Mutating a minibinder against a plant helicase ATP-binding domain

The surface covered by this binder was a largely hydrophobic stretch of beta strands, bordered by helices and loops, on a helicase ATP-binding domain-containing protein from flowering plants (Mesangiospermae). The binder was a 63-residue miniprotein. All structures and all effects on binding described here came from computation, not from experiment.

Target sequence: MPAFIGLSFVSALMENQVSALKDKGIPAEFLSSSQTSQVRKQIYEDLESVKPSLRLLYVTPELIDTIGFKSRLVKLHSRGLLNLITIDEAHCISSWGHDFRPSYRKLSTLRSHLPNIPVLALTATAAPKVQNDIIGSLSLESPLVLKSSFNRPNIYYEGQI

Starting binder sequence: MDKRERVARAALRFFGRSGEVTAFFARPRDDDGDPPRIEPVDVPDDDDAFVDFLEALREFLDD

This is the structural model for those sequences.
Amino acid sequence: MPAFIGLSFVSALMENQVSALKDKGIPAEFLSSSQTSQVRKQIYEDLESVKPSLRLLYVTPELIDTIGFKSRLVKLHSRGLLNLITIDEAHCISSWGHDFRPSYRKLSTLRSHLPNIPVLALTATAAPKVQNDIIGSLSLESPLVLKSSFNRPNIYYEGQI
Amino acid sequence: MDKRERVARAALRFFGRSGEVTAFFARPRDDDGDPPRIEPVDVPDDDDAFVDFLEALREFLDD
Repeated sequence: MPAFIGLSFVSALMENQVSALKDKGIPAEFLSSSQTSQVRKQIYEDLESVKPSLRLLYVTPELIDTIGFKSRLVKLHSRGLLNLITIDEAHCISSWGHDFRPSYRKLSTLRSHLPNIPVLALTATAAPKVQNDIIGSLSLESPLVLKSSFNRPNIYYEGQI
Repeated sequence: MDKRERVARAALRFFGRSGEVTAFFARPRDDDGDPPRIEPVDVPDDDDAFVDFLEALREFLDD
């Protein structure tokens, strides 16, 4: 059975999210410059194995800008092991927003290297200019856009309980 | 419900945070080749949100 690997690009709270997932028995890891090279090597060795155990990989946007990491993603894709790309805090892509980060803007090249993978972008409430900039920068074709409130219940409730 | 919408809603549930969240979901291209297959995987019994998300994504990609 081929393994599923979802890639999530987040800039903060990544360690807390990964720790919570591990507590639930979900095979998740993160890659950041704060880790030792030995820890990163172990993660890469799992990803290069015949049957990776990892299900979710959280990565800082700065790491994805490296040629070495991009080539690893292309290999995962060619093996059919990369099935979703998630970009958290996607408003950081836009210079129209108050949290612009250049490393996020560089994620725009991701689609050309990883064809046929669904992309999920998540952000807090964003002005229309920021939303359009996210869609354009990530080359999202006819994206489904949903808005939700998580203070109970979801405002897009498809069957309000 | 559209399978694309089902994935996006399940993703909001799994990845969601406090406050208001907007999600943008798209598949980058058409059926030019078989998309990667996602098969049901054994996850811990107490993680319904993750399992629901994986199942929704699998069904979307298997179309």

In the starting model, the binder's first strand, V21 to A26, made backbone hydrogen bonds with two target strands, V119 to T123 on one side and L144 to S148 on the other. Its two helices covered nearby nonpolar target residues, including F4, L56, L84, L120 and L146. Each mutant was made from, and compared with, the best design up to that point, called the working design. Mutated positions always belong to the binder.

Changing G to V at position 19 reduced predicted binding. The glycine sat in the loop before the first strand, just grazing target S148, S149 and F150. The mutant could not be placed reliably on the target, so its contacts were unknown. A branched side chain may have crowded this turn or restricted its backbone. Glycine was kept.

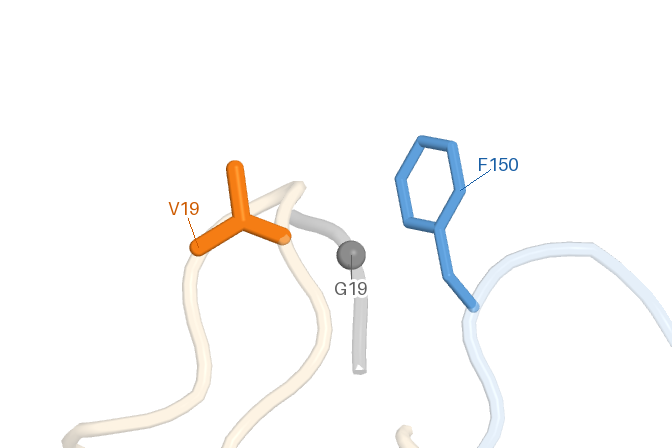
G to V at position 19 near target F150, with the old side chain in gray, the new one in orange and the target's residues in blue. Throughout, dashed lines are the polar contacts of just the one model drawn; the description keeps to bonds found in a majority of the models.

P to A at position 44 gave a predicted loss. Neither residue held a consistent contact with the target from this loop, although elsewhere binder V21 lost its contact with target L122. The local contacts did not explain the result, and proline stayed.

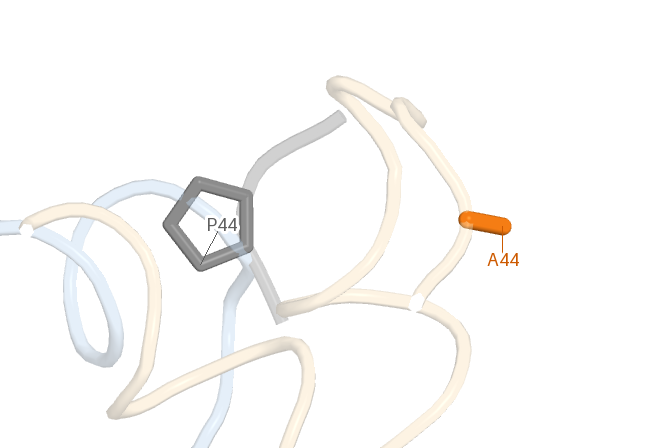
P to A at position 44, with the old binder laid onto the new pose and no target residue close enough to be drawn.

A mutant combining F to I at position 15, R to I at position 17 and A to T at position 26 had reduced predicted binding. Binder F15, in the first helix, had rested against target L120 and L122, and the binder's loop residue R17 had formed a salt bridge with target D88. Binder A26 had paired with the backbone of target V119 and touched L140 and P143. Isoleucine cannot form a salt bridge, but with no dependable model of the complex, the loss could not be assigned to any one mutation. None was kept.

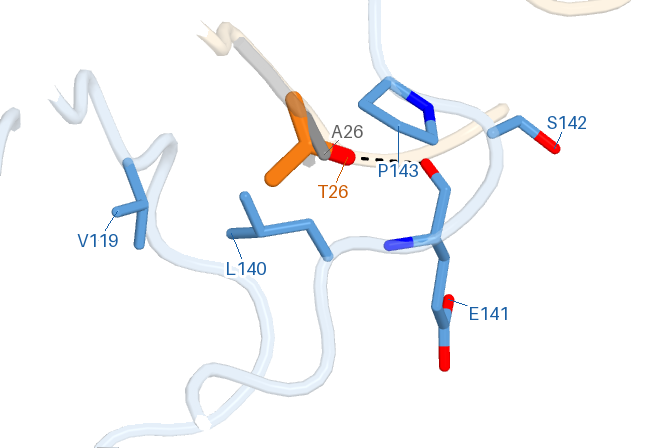
A to T at position 26, with target V119 and L140 to P143.

Together, V to T at position 21, E to I at position 39 and V to E at position 51 improved predicted binding. In the binder's second strand, E39 had made no lasting contact, whereas I39 lay against target L144 and L146 and formed backbone hydrogen bonds with V145 and K147. Isoleucine favors strands and suits such leucine neighbors. Binder T21 retained valine's contacts with target L122 and S148 and added a hydrogen bond from its backbone to S148. Position 51, in the second helix, stayed out of the interface. The new strand pairing was a plausible source of the gain, though no mutant isolated it. All three mutations entered the working design.

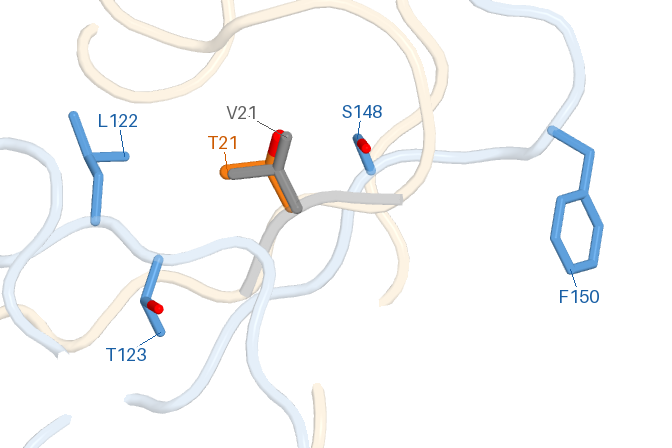
V to T at position 21, with target L122, T123, S148 and F150.

I to W at position 38 was predicted to be damaging. This loop isoleucine had touched target V145 and K147, and tryptophan kept both while reaching Q131. Other contacts were traded: binder E20 gained a hydrogen bond to target T125, for example, while binder T22 and A23 lost their packing against target K147 and L146, respectively. The bulky ring may have disturbed the seating of the first strand, and it was not adopted.

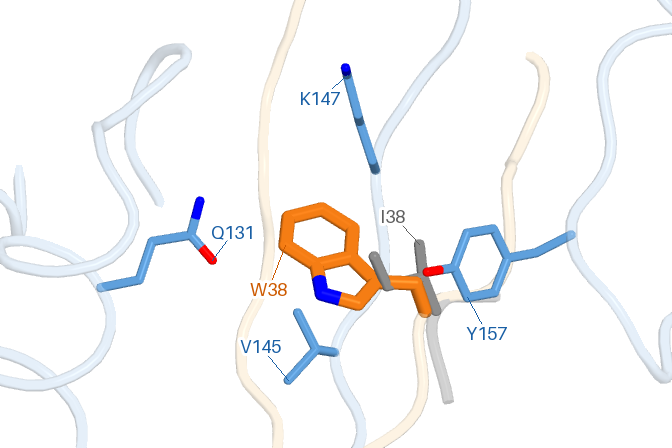
I to W at position 38, with target Q131, V145, K147 and Y157.

The combination of F to L at position 15, S to H at position 18 and P to I at position 40 produced a large predicted loss. In the working design, F15 had nestled among target L56, L84, T86 and L120, whereas binder S18 had no regular partner and binder P40 only brushed target K147. No trustworthy placement emerged for the mutant, which was discarded. Both mutants that replaced F15 had lost predicted binding, suggesting that this patch preferred the aromatic ring, but each carried other mutations too.

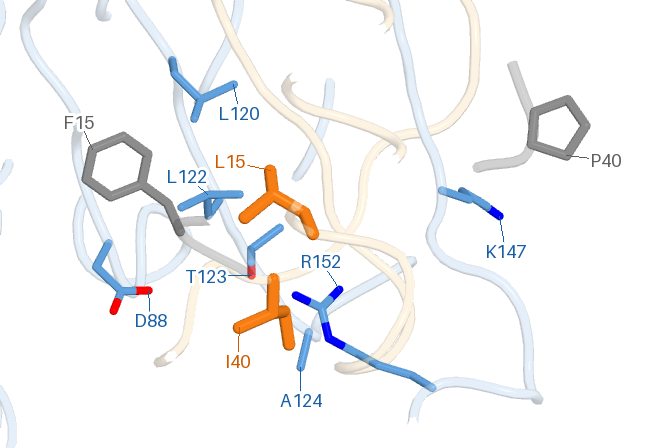
F to L at position 15 and P to I at position 40, laid onto the earlier design's pose, with target residues including D88, L120, L122 and K147.

With R to V at position 58, predicted binding was essentially unchanged. From the second helix, arginine had touched target M1, and valine touched P2 instead. This contact with the very start of the target chain seemed to depend little on size or charge. The working design retained arginine.

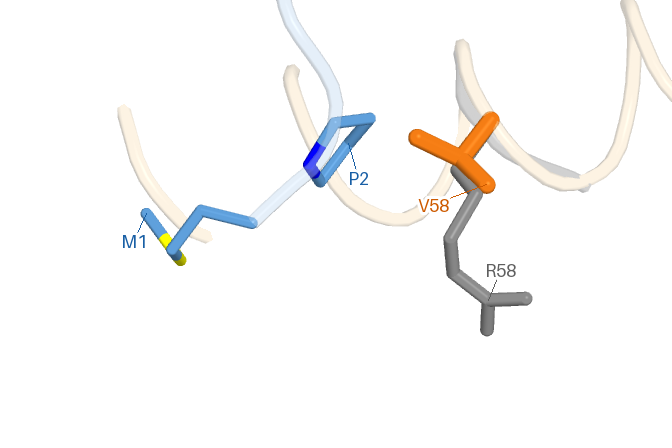
R to V at position 58, with target M1 and P2.

F to S at position 24, R to E at position 27 and D to A at position 42 together reduced predicted binding sharply. Binder F24 had extended from the first strand into a pocket formed by target A121, Q131, I134, I135 and V145. Serine preserved the backbone hydrogen bond to A121 but none of the packing. Binder R27 had touched target N116 and P118 and hydrogen-bonded to the N116 backbone, all of which glutamate gave up. Position 42 was marginal to the interface in both models. Emptying the hydrophobic pocket was probably costly, although its share could not be separated. The mutant was dropped.

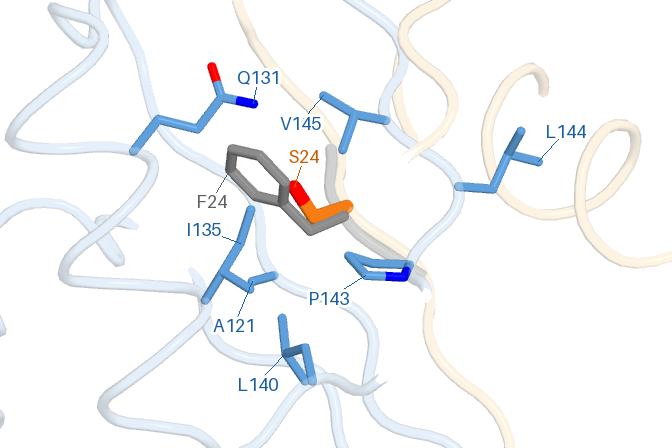
F to S at position 24, with target residues including A121, Q131, I135 and V145.

Introducing L to W at position 12, A to R at position 23 and V to T at position 43 was predicted to be severely damaging. Binder L12, in the first helix, and A23, in the first strand, had both leaned on target L146. Tryptophan kept that contact and added target S148, while arginine kept its backbone bond to L146 but lay against target L122. Position 43 lost its faint contact with target S148 and S149. The binder as a whole shifted, and its F15 came away from target L56 and T86. The larger side chains, one of them charged, may not have fitted this tight nonpolar region. None of these mutations was carried forward.

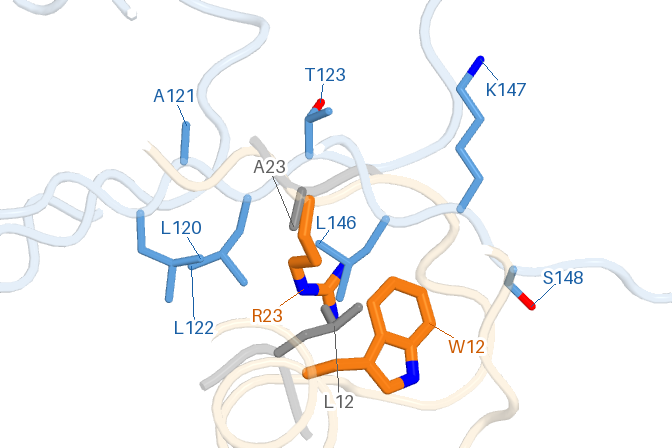
A to R at position 23 and L to W at position 12, with target L120 to T123 and L146 to S148.

P to S at position 36 brought a predicted gain. Neither side chain engaged the target consistently from this loop. Elsewhere, binder R17 gained a salt bridge with target E89, while binder R4 and R27 lost hydrogen bonds to the target backbone. These contacts gave no clear explanation, though removing proline may have let the loop relax. Serine joined the working design.

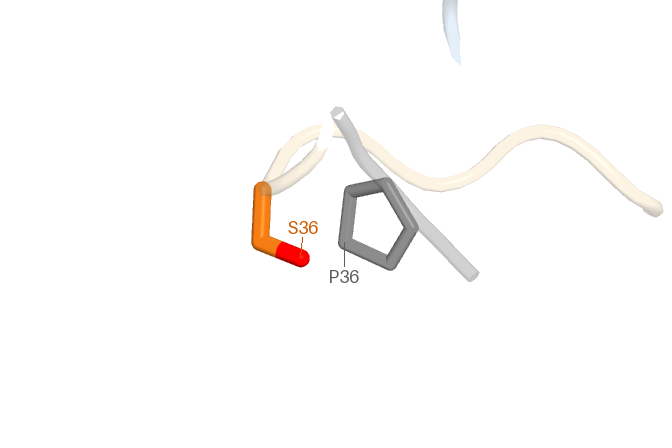
P to S at position 36, with the old binder laid onto the new pose and no target residue near enough to be shown.

A to K at position 26 was predicted to be advantageous. At the end of the first strand, lysine preserved alanine's backbone pairing with target V119 and its packing against L140 and P143, and added hydrogen bonds to the backbone of L140 and E141. Binder F24 and D32 also picked up contacts with target P143 and S142, respectively. Lysine probably suited the site because its long nonpolar stem could lie along the target loop while its amino group reached the carbonyl oxygens, a reach that the threonine tried earlier lacked. This mutant became the working design.

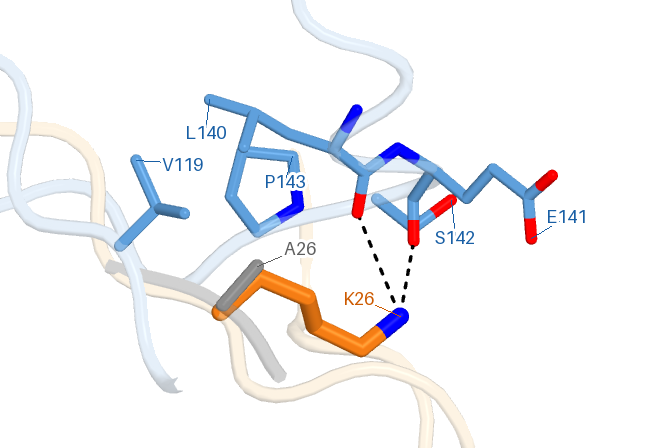
A to K at position 26, with target V119, L140, E141, S142 and P143.

When L to M at position 12, I to F at position 38 and V to D at position 41 were combined, predicted binding was greatly reduced. Binder L12 had contacted target L146 to S148, and binder I38 had by now only skimmed target V145 to K147. Binder V41, in the second strand, had covered target L146 and hydrogen-bonded through its backbone to K147 and S149. Aspartate is a poor strand former and a poor partner for leucine, which made it a reasonable suspect, but the mutant's placement was too uncertain to show what had happened. It was set aside.

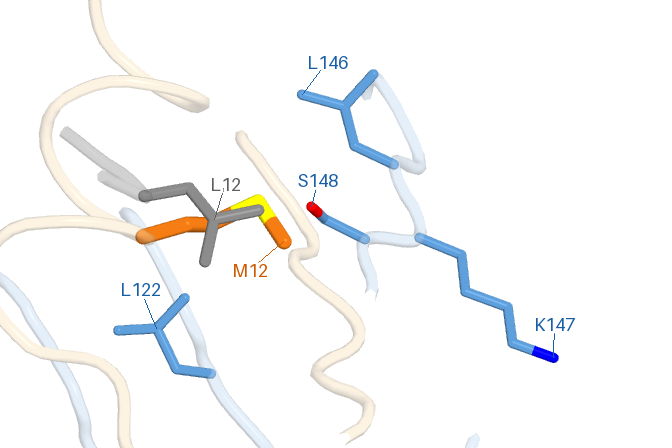
L to M at position 12, with target L122, L146, K147 and S148.

P to E at position 44 was predicted to be tolerated. Like proline, glutamate formed no persistent target contact. Since alanine here had caused a predicted loss in an earlier design, the response may have depended on the replacement or on the surrounding sequence. With no clear gain, proline remained.

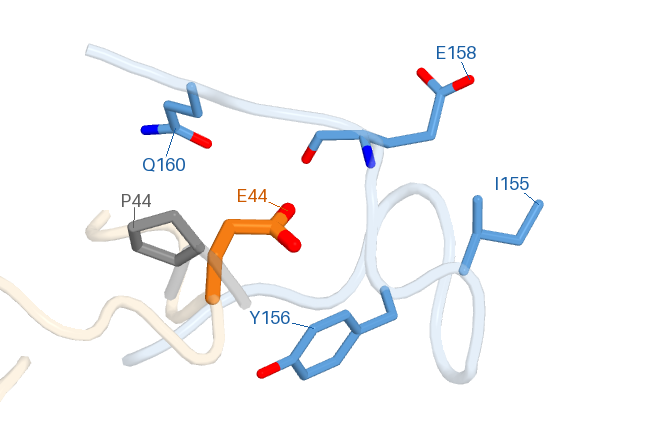
P to E at position 44, with target I155, Y156, E158 and Q160.

F to W at position 25 left predicted binding about the same. Tryptophan maintained this first-strand residue's backbone bond with target L144 and its contacts with P118, L120 and L144, and also reached L84. The site apparently had room for a larger aromatic ring without rewarding it, so the working design kept phenylalanine.

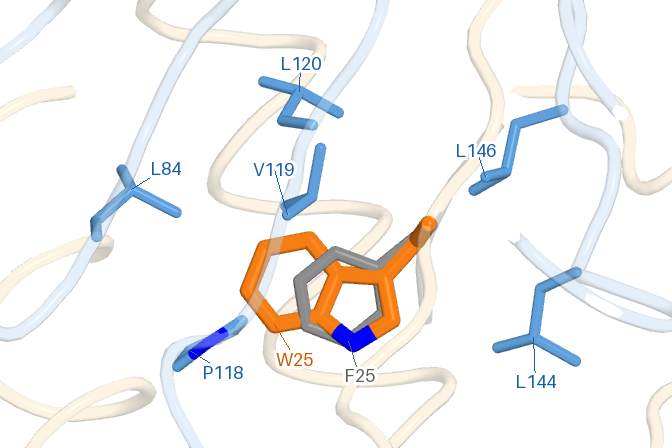
F to W at position 25, with target residues including L84, P118, L120 and L144.

For I to T at position 38, there was no appreciable predicted gain or loss. Threonine settled against target V145, where isoleucine had made only glancing contact with V145 to K147. Taken with the tryptophan mutant, this suggested that the position accepted a small branched residue more readily than a bulky ring. Isoleucine stayed.

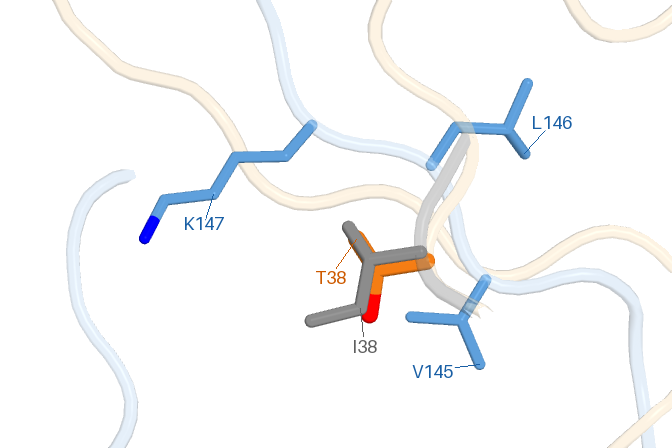
I to T at position 38, with target V145, L146 and K147.

L to Y at position 57 reduced predicted binding. Leucine, in the second helix, had rested on target F4. Tyrosine kept that contact, added target N83 and P118, and hydrogen-bonded to the N83 backbone, but binder L61 lost its own contact with N83. The larger side chain may have displaced its neighbor along the helix, outweighing the added contacts. Leucine was retained.

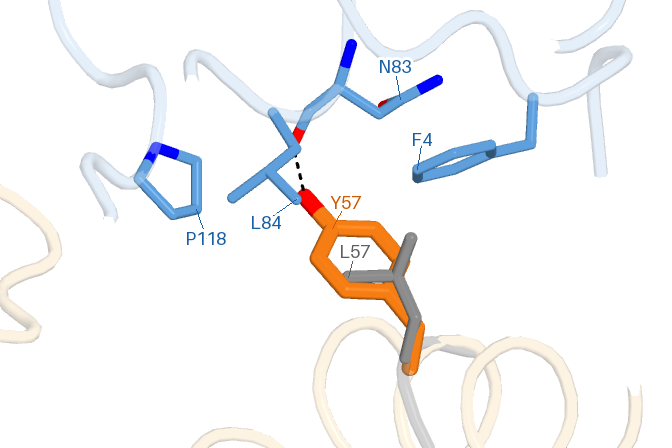
L to Y at position 57, with target F4, N83, L84 and P118.

The best design overall carried V to T at position 21, A to K at position 26, P to S at position 36, E to I at position 39 and V to E at position 51. Its predicted binding was greatly improved over the start, and its interface was modelled with confidence.

Final binder sequence: MDKRERVARAALRFFGRSGETTAFFKRPRDDDGDPSRIIPVDVPDDDDAFEDFLEALREFLDD

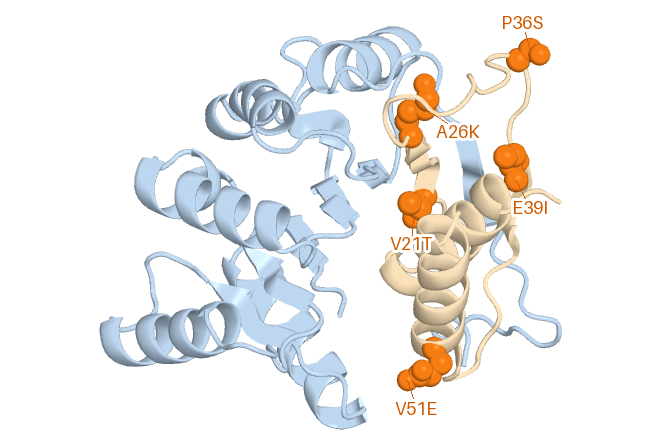
The whole final complex, with the target in pale blue, the binder in pale orange and the side chains that differ from the start as orange spheres.

Against this target, the predictions favored a binder that paired with exposed strand backbone and covered the adjoining hydrophobic side chains. Binder positions 21 to 26 supplied the central pairing, with an aromatic ring at 24 for the pocket around target I134 and I135, phenylalanine or tryptophan at 25, and lysine at 26 to reach the backbone of target L140 and E141. Branched nonpolar residues at binder positions 39 and 41 extended the pairing along target V145 to S149 and covered L146. Around these strands, the favored design kept F15 on the target's leucine-rich patch, R17 opposite target D88, glycine at 19 and a serine in the loop at 36.

The predictions disfavored valine at 19, alanine at 44 and bulky rings at 38 or 57, even where those rings added contacts. On the weaker evidence of combined mutations, they also argued against shrinking F15 or F24, crowding positions 12 and 23, and placing a charge at 41.